# Mutations in a nanobody designed against a putative quinol monooxygenase

The starting design is a 125-residue nanobody modelled against a putative quinol monooxygenase from Uliginosibacterium paludis, or possibly one domain of it. Structures and outcomes alike come from computation, and none has been checked by experiment.

Target sequence: MRPERELSSGGVPRRSQLPHCRLLQSKRNGNVMEAIHLLVLIETQPGKRAIQIEAFEALRPLVLAEPGCIQYELFSDDEDENRFILVEKWASREALVAHGKTAHMVAAVARNPGFRAKPASVIRMSPVGN

Starting nanobody: QVQLVESGGGSVQAGGSLRLSCVASGDTVDLNTMGWFRQAPGKEREGVAALHKVVGVTYYADSVKGRFTVSLDNAKNTVYLQMNSLKPEDTALYYCAANDFPDYLSLSRSWYDYWGQGTQVTVSA

Co-folded model of the target and the binder:
């Protein structure tokens, strides 16, 4: 239960090019770090849908360039034009901690109340069948 | 390692006030989101209020908006919950919670990694 994944994220070569693949992941500090998966539920104020989309489009390239960002994608809820789902995947807890300290994320947190109806709801997820 | 210790709970008549405190200790430099949760008997733990330590943005559950105020004393690493106009339905065990990766201000309990032991608030009619 302690997988270590190399080269599978952010622009690195695919592991399939190497005969040596998935290695044991154990670390002495205890918490074996698997990827962190987040589902983020976002609701905008009425009439502010476009602002959420513009903010995301400006932010995404910066977030994808961060060490350990594997996935950062925004989806519209087909049943409610003011609701969005942000899907995130991070290589480690440390990557997610560093993400929260970036200047672009601090700025985003400060701006969000201007167009969001409420703070995001965040669900941590685990892959099924691993 | 982070420890959170709540205090200030007790018994009060409806309409009264209480101020809860949560002192954070340990590796607190990286804590950026702090929140208050509560759990009444037979109910699920629910978010009450949250504060982003760096930006200062706050959020409140609708059930407490206008009555409760969350605040921070950085010098003491202490977050407070001022509870005014208390009602019997505010009776619960109140928990302090924190996280060190706070790109979101959330009332979702699954967002928080660090939790205190809770302090009991009892509001009698």
């Amino acid at each position: 239960m302690r997988p270590e994944r190399e080269l599978s994220s952010g622009g690195v070569p695919r592991r399939s090019q190497l005969p040596h693949c998935r290695l044991l992941q154990s670390k002495r500090n205890g918490n074996v770090m698997e990827a962190i998966h987040l589902l983020v539920l976002i609701e905008t104020q009425p009439g502010k849908r476009a602002i959420q989309i513009e903010a995301f489009e400006a932010l995404r390239p910066l977030v994808l360039a961060e060490p350990g960002c594997i996935q950062y994608e925004l989806f519209s809820d087909d049943e409610d034009e003011n609701r969005f789902i942000l899907v995130e995947k991070w290589a480690s807890r440390e990557a997610l901690v560093a993400h929260g300290k970036t200047a672009h994320m601090v700025a985003a947190v400060a701006r969000n109340p201007g167009f969001r109806a409420k703070p995001a709801s965040v669900i941590r997820m685990s892959p099924v069948g691993n | 390692q982070v420890q959170l210790v709540e205090s200030g709970g007790g018994s009060v008549q409806a309409g009264g006030s209480l101020r809860l405190s949560c002192v954070a200790s340990g590796d607190t430099v990286d804590l950026n989101t702090m929140g208050w949760f509560r759990q009444a008997p037979g109910k699920e733990r629910e978010g009450v209020a949250a504060l982003h330590k760096v930006v200062g943005v706050t959020y409140y559950a609708d059930s407490v908006k206008g009555r409760f105020t969350v605040s921070l004393d950085n010098a003491k690493n202490t977050v407070y919950l001022q509870m005014n106009s208390l009602k019997p339905e505010d009776t619960a065990l109140y928990y302090c919670a924190a996280n060190d990766f706070p790109d979101y201000l959330s009332l979702s309990r699954s967002w928080y990694d660090y939790w205190g032991q809770g302090t009991q608030v009892t509001v009698s009619a």

Numbering is sequential along each chain and follows no antibody scheme. CDR3 makes most of the contacts. Its F101 rests against target R93, L96, V97 and R124, its Y104 reaches target V40, E88 and V122, and its D100 and D113 form salt bridges with the target's arginines. CDR2 covers target V109, A110, K118 and P119, while D30 in CDR1 pairs with target K101.

Each round mutates the parent sequence, the best design so far, and is compared with it.

## Round 1: L105F

L105F leaves predicted binding about the same. This CDR3 leucine only grazes target P119 and A120, whereas phenylalanine settles against P119. The added contact brings no clear benefit, and leucine stays.

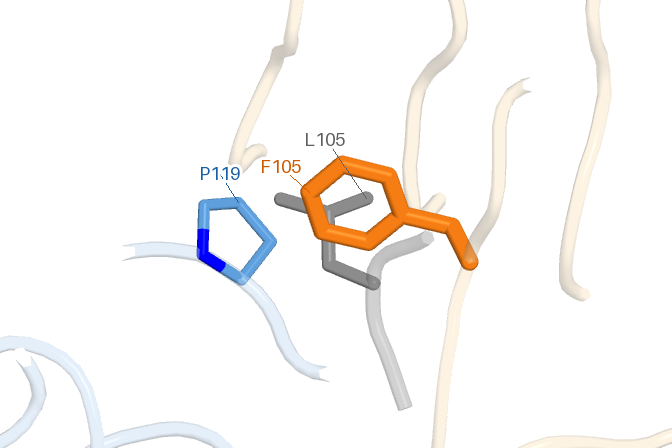
L105F beside target P119, with the old side chain in gray, the new one in orange and target residues in blue. These views use one predicted model apiece and draw its polar contacts as dashes; the text goes by what most predictions agree on, which may be fewer bonds.

## Round 2: D103N

D103N comes out ahead in the prediction. The CDR3 aspartate sits close to target E88, another negative charge. Asparagine, similar in shape but neutral, contacts target H99 and hydrogen-bonds to the backbone of target G100. Relief of repulsion probably contributes, along with the new bond. Binder D30 loses its packing against target K101, but the mutant becomes the parent sequence.

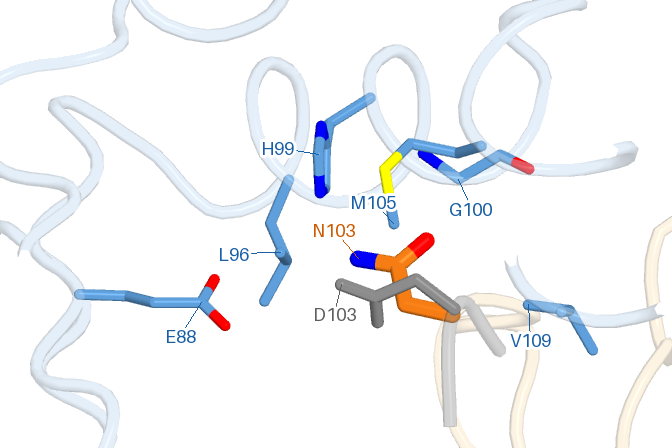
D103N among target E88, L96, H99, G100, M105 and V109.

## Round 3: N103S+Y104H

With N103S+Y104H, the nanobody is predicted to bind far more tightly. Serine gives up the asparagine's contacts and only brushes the target helices nearby. Histidine preserves the tyrosine's hydrogen bond to target E88 and its packing with V40 and V122. Elsewhere, binder V57 meets target P113, binder S106 bonds to the target A120 backbone, and binder S108 closes against target V122. Smaller side chains may let the loop seat more snugly, though neither mutation can be credited alone. Both are carried forward.

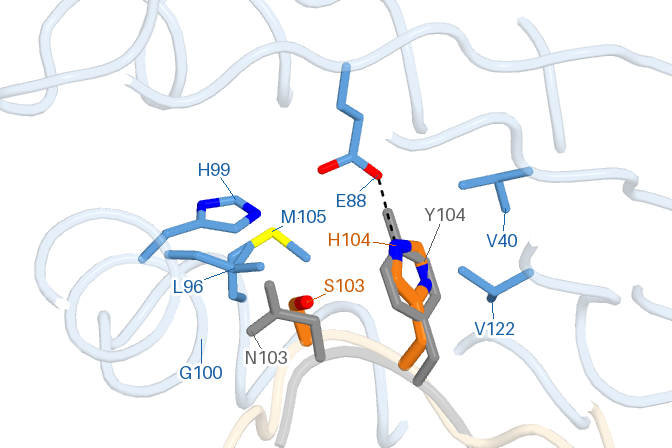
N103S+Y104H with target V40, E88, L96, H99, G100, M105 and V122.

## Round 4: V57T

V57T is a poorer predicted binder. In CDR2, valine lies against target P113, which threonine scarcely reaches. Replacing a methyl group with a hydroxyl probably suits the nonpolar proline ring less well, so valine is retained.

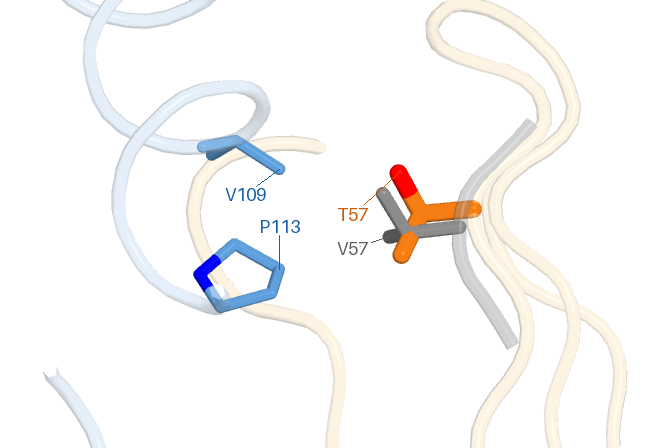
V57T near target V109 and P113.

## Round 5: L105E

The prediction shows little change for L105E. Glutamate trades the leucine's contact with target P119 for a salt bridge to R116, a hydrogen bond and packing with N112, and a backbone bond to A120. Binder Y59 loses contact with target K118. The cost of stripping water from a charge may offset the new bonds. The parent sequence stands.

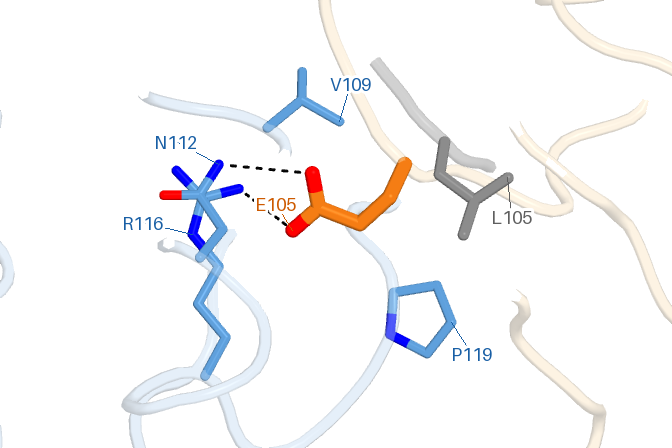
L105E with target V109, N112, R116 and P119.

## Round 6: S103G

S103G falls far behind in the prediction. Serine's light touch on target L96, H99, G100, M105 and V109 shrinks to just G100 and V109. Further along CDR3, S108 loses its packing with target V122, and S110 its bond to that residue's backbone. Glycine may make the loop too flexible to hold these contacts, and it is not adopted.

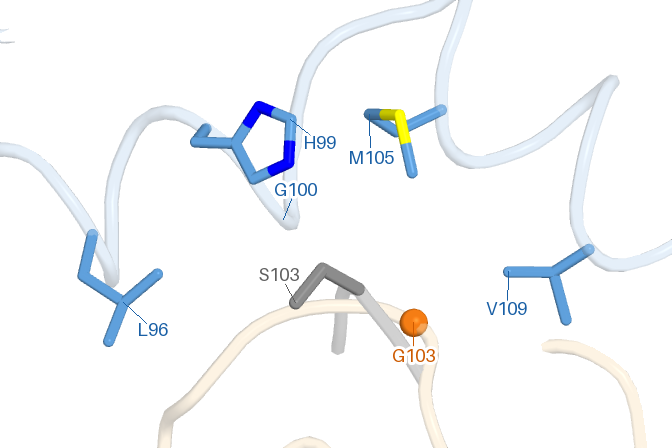
S103G amid target L96, H99, G100, M105 and V109.

## Round 7: D30N+D100N

D30N+D100N is predicted to bind about as well as the parent sequence. At binder position 30, the salt bridge to target K101 becomes a hydrogen bond. At binder position 100, the salt bridge to target R93 gives way to faint contact with R93 and V97. Neither charge appears essential, but both aspartates remain.

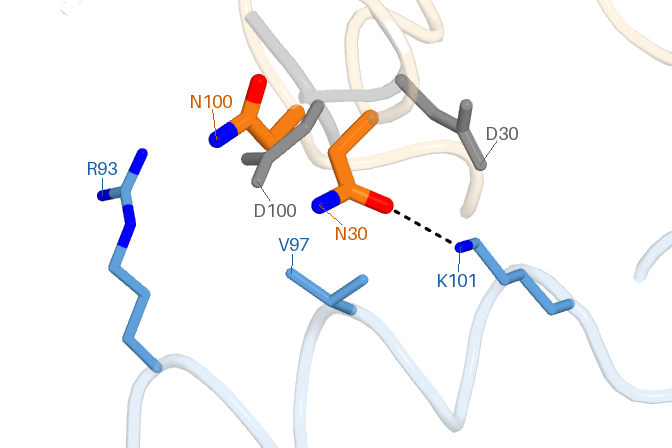
D30N+D100N with target R93, V97 and K101.

## Round 8: S110A

S110A makes no appreciable difference to predicted binding. The CDR3 serine hydrogen-bonds to the backbone of target V122, while alanine, lacking the hydroxyl, merely skims V122 and R124. That bond seems dispensable, and the parent sequence is unchanged.

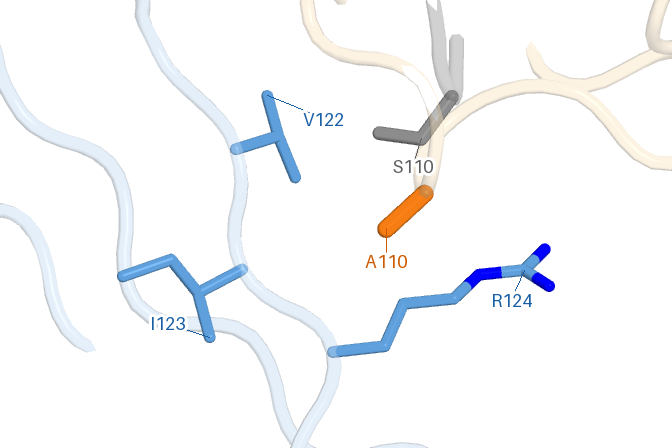
S110A beside target V122, I123 and R124.

## Round 9: L107I

L107I comes out level in the prediction. Both isomers make only marginal contact with target A120, so their branching probably matters little. Binder W111 loses contact with target L38 at no evident cost. Leucine is kept.

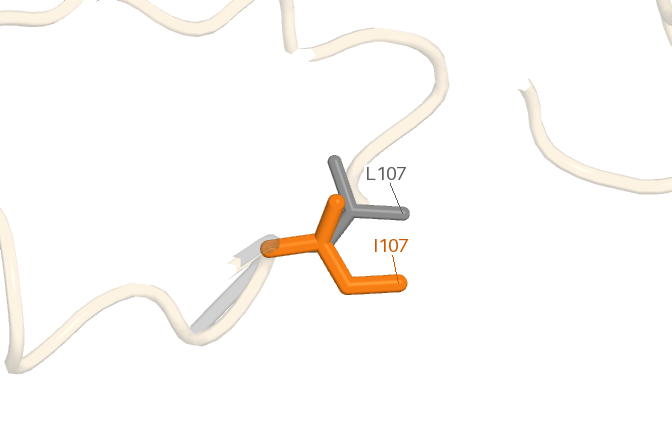
L107I, with no target residue close enough to be drawn.

## Round 10: S108G

The S108G mutant is predicted to bind far more weakly. This CDR3 serine both rests against target V122 and hydrogen-bonds to its backbone, whereas glycine makes no lasting contact. The serine likely anchors the loop to the target strand, and glycine's flexibility may compound the loss. Serine stays.

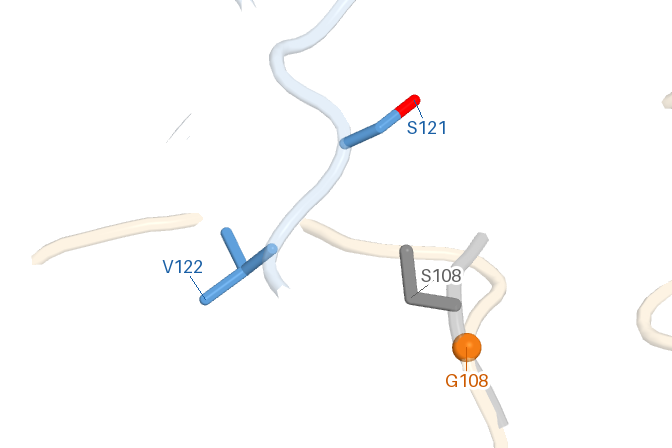
S108G next to target S121 and V122.

## Round 11: L107W

L107W is predicted to bind worse. Where leucine grazes target A120, tryptophan lies against P119, and binder S106 gains a bond to the target V122 backbone. These added contacts do not explain the decline, though the large ring may be awkward to accommodate. The mutation is dropped.

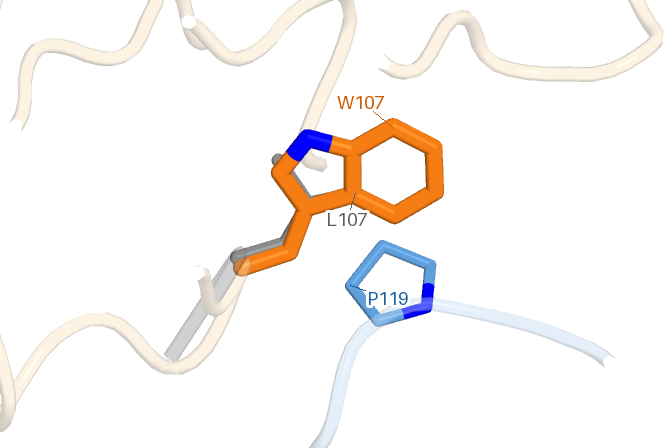
L107W beside target P119.

## Round 12: D100Y

D100Y yields a far poorer predicted binder. The salt bridge to target R93 is lost, and tyrosine hardly engages R93 or V97, although binder F101 gains contact with target R124. Since asparagine is tolerated here in round 7, bulk is a likelier cause than lost charge. Aspartate is retained.

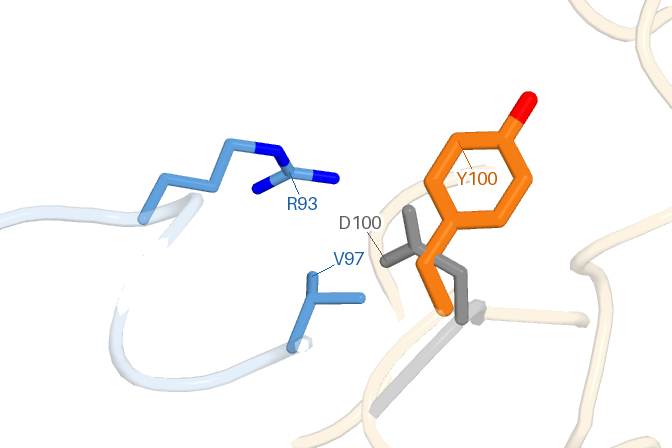
D100Y with target R93 and V97.

## Round 13: Y59M+S103D

Y59M+S103D comes out far behind in the prediction. In the parent sequence, binder Y59 covers target K118 and P119, and binder S103 lightly touches the helices. The mutant cannot be placed reliably on the target, so its contacts are unknown. Renewed repulsion from target E88 would fit round 2, but losing the aromatic ring may also matter. Neither mutation is kept.

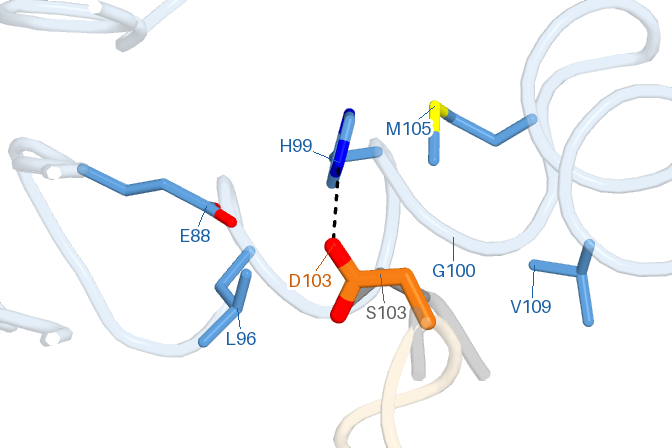
S103D with target E88, L96, H99, G100, M105 and V109.

## Round 14: P102S

Predicted binding is far better with P102S. The CDR3 proline leans on target G100, while serine hydrogen-bonds to that residue's backbone. Binder V55, N99 and F101 gain contacts with target V106, R93 and R124, respectively, although binder W111 leaves target L38. Unlike proline, serine can donate hydrogen bonds, and its freer backbone may help the loop settle. This mutant becomes the parent sequence.

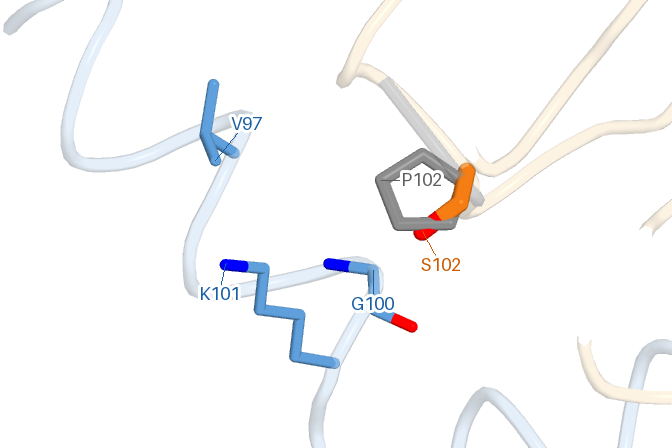
P102S near target V97, G100 and K101.

## Round 15: V57L

V57L holds even with the parent sequence in the prediction. Leucine keeps the contact with target P113 and extends to V109. Around it, binder V54 replaces V55 against target V106, and binder L105 replaces L107 against target P119 while adding a backbone bond to A120. Either nonpolar side chain seems adequate, and valine stays.

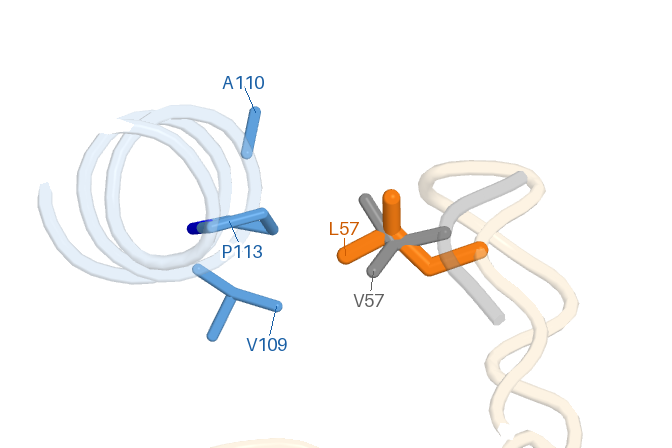
V57L with target V109, A110 and P113.

## Round 16: Y59I+W111D

Y59I+W111D is predicted to bind much worse. Isoleucine keeps the tyrosine's contact with target P119 but not K118. Aspartate still touches target V122, placing a charge where tryptophan offers a broad nonpolar face. Binder S103 gains contacts with target H99 and M105, but binder V57, N99 and D100 lose theirs with target P113, R93 and V97. Either mutation could be responsible, and both are discarded.

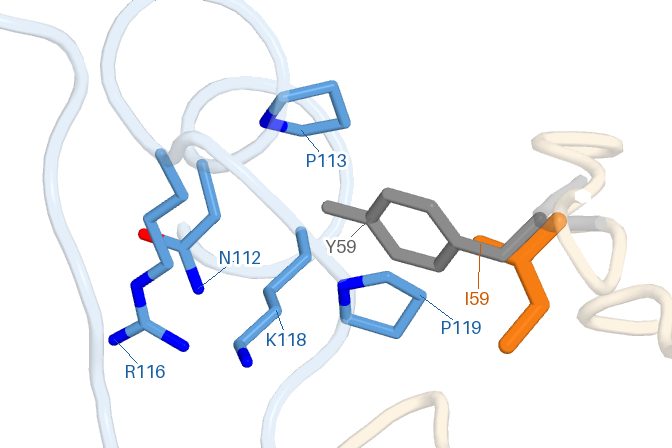
Y59I with target N112, P113, R116, K118 and P119.

## Round 17: H104D+D113Y

For H104D+D113Y, predicted binding is far weaker. Aspartate at binder position 104 pairs with target R116, abandoning the histidine's contacts with V40 and E88. Tyrosine at binder position 113 rests against target R93 but forfeits the salt bridges to R93 and R124. Binder S108 and S110 gain packing along the target strand, while binder Y59, N99 and F101 lose contacts. The two mutations' effects cannot be separated, and neither is adopted.

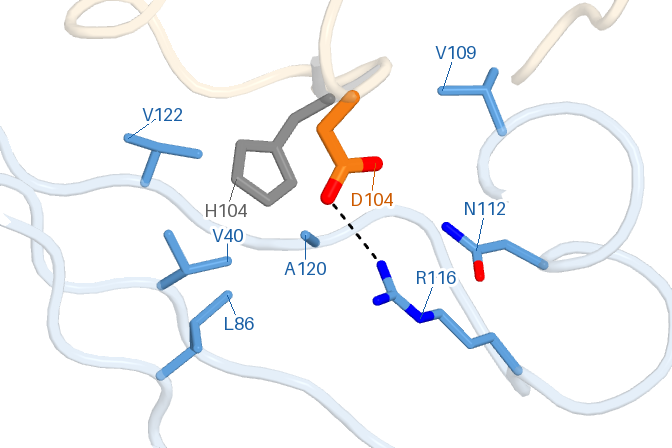
H104D with target V40, L86, V109, N112, R116, A120 and V122.

## The resulting design

The best design overall comes from round 14 and differs from the start by P102S+D103S+Y104H. Its interface is modelled with confidence, and it is predicted to bind far better than the starting nanobody.

Final nanobody: QVQLVESGGGSVQAGGSLRLSCVASGDTVDLNTMGWFRQAPGKEREGVAALHKVVGVTYYADSVKGRFTVSLDNAKNTVYLQMNSLKPEDTALYYCAANDFSSHLSLSRSWYDYWGQGTQVTVSA

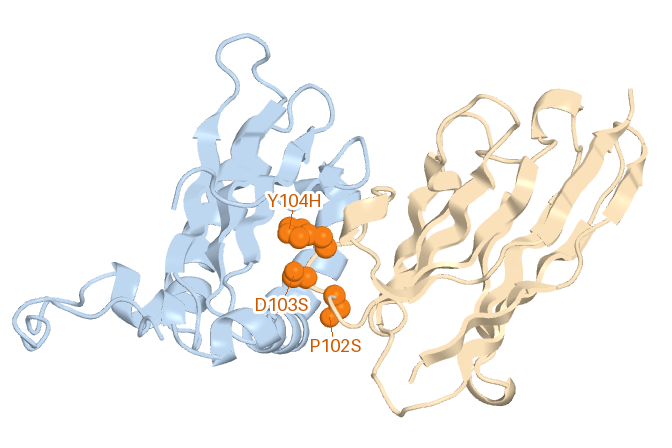
The whole final complex, with the target in pale blue, the binder in pale orange and side chains that differ from the start as orange spheres.

## What this target wants from a binder

The predictions favor small, neutral, polar residues where CDR3 meets the target helices. Serine at binder position 102 bonds to the target G100 backbone, and serine at 103 is best supported alongside histidine at 104, which reaches target V40 and E88. Binder S108 appears to be a key anchor on target V122, and binder position 57 needs a nonpolar side chain such as valine or leucine against target P113.

Binder F101 is never varied, but covers target R93, L96 and V97. Binder Y59, W111 and D113 also seem worth preserving, though they are replaced only in double mutants. The substitutions tried at binder positions 30, 105 and 110 change little.

The predictions disfavor negative charge at binder position 103 near target E88, glycine at binder 103 or 108, threonine at 57, and large aromatic rings at 100 or 107. An extra contact or salt bridge does not by itself make a better predicted binder.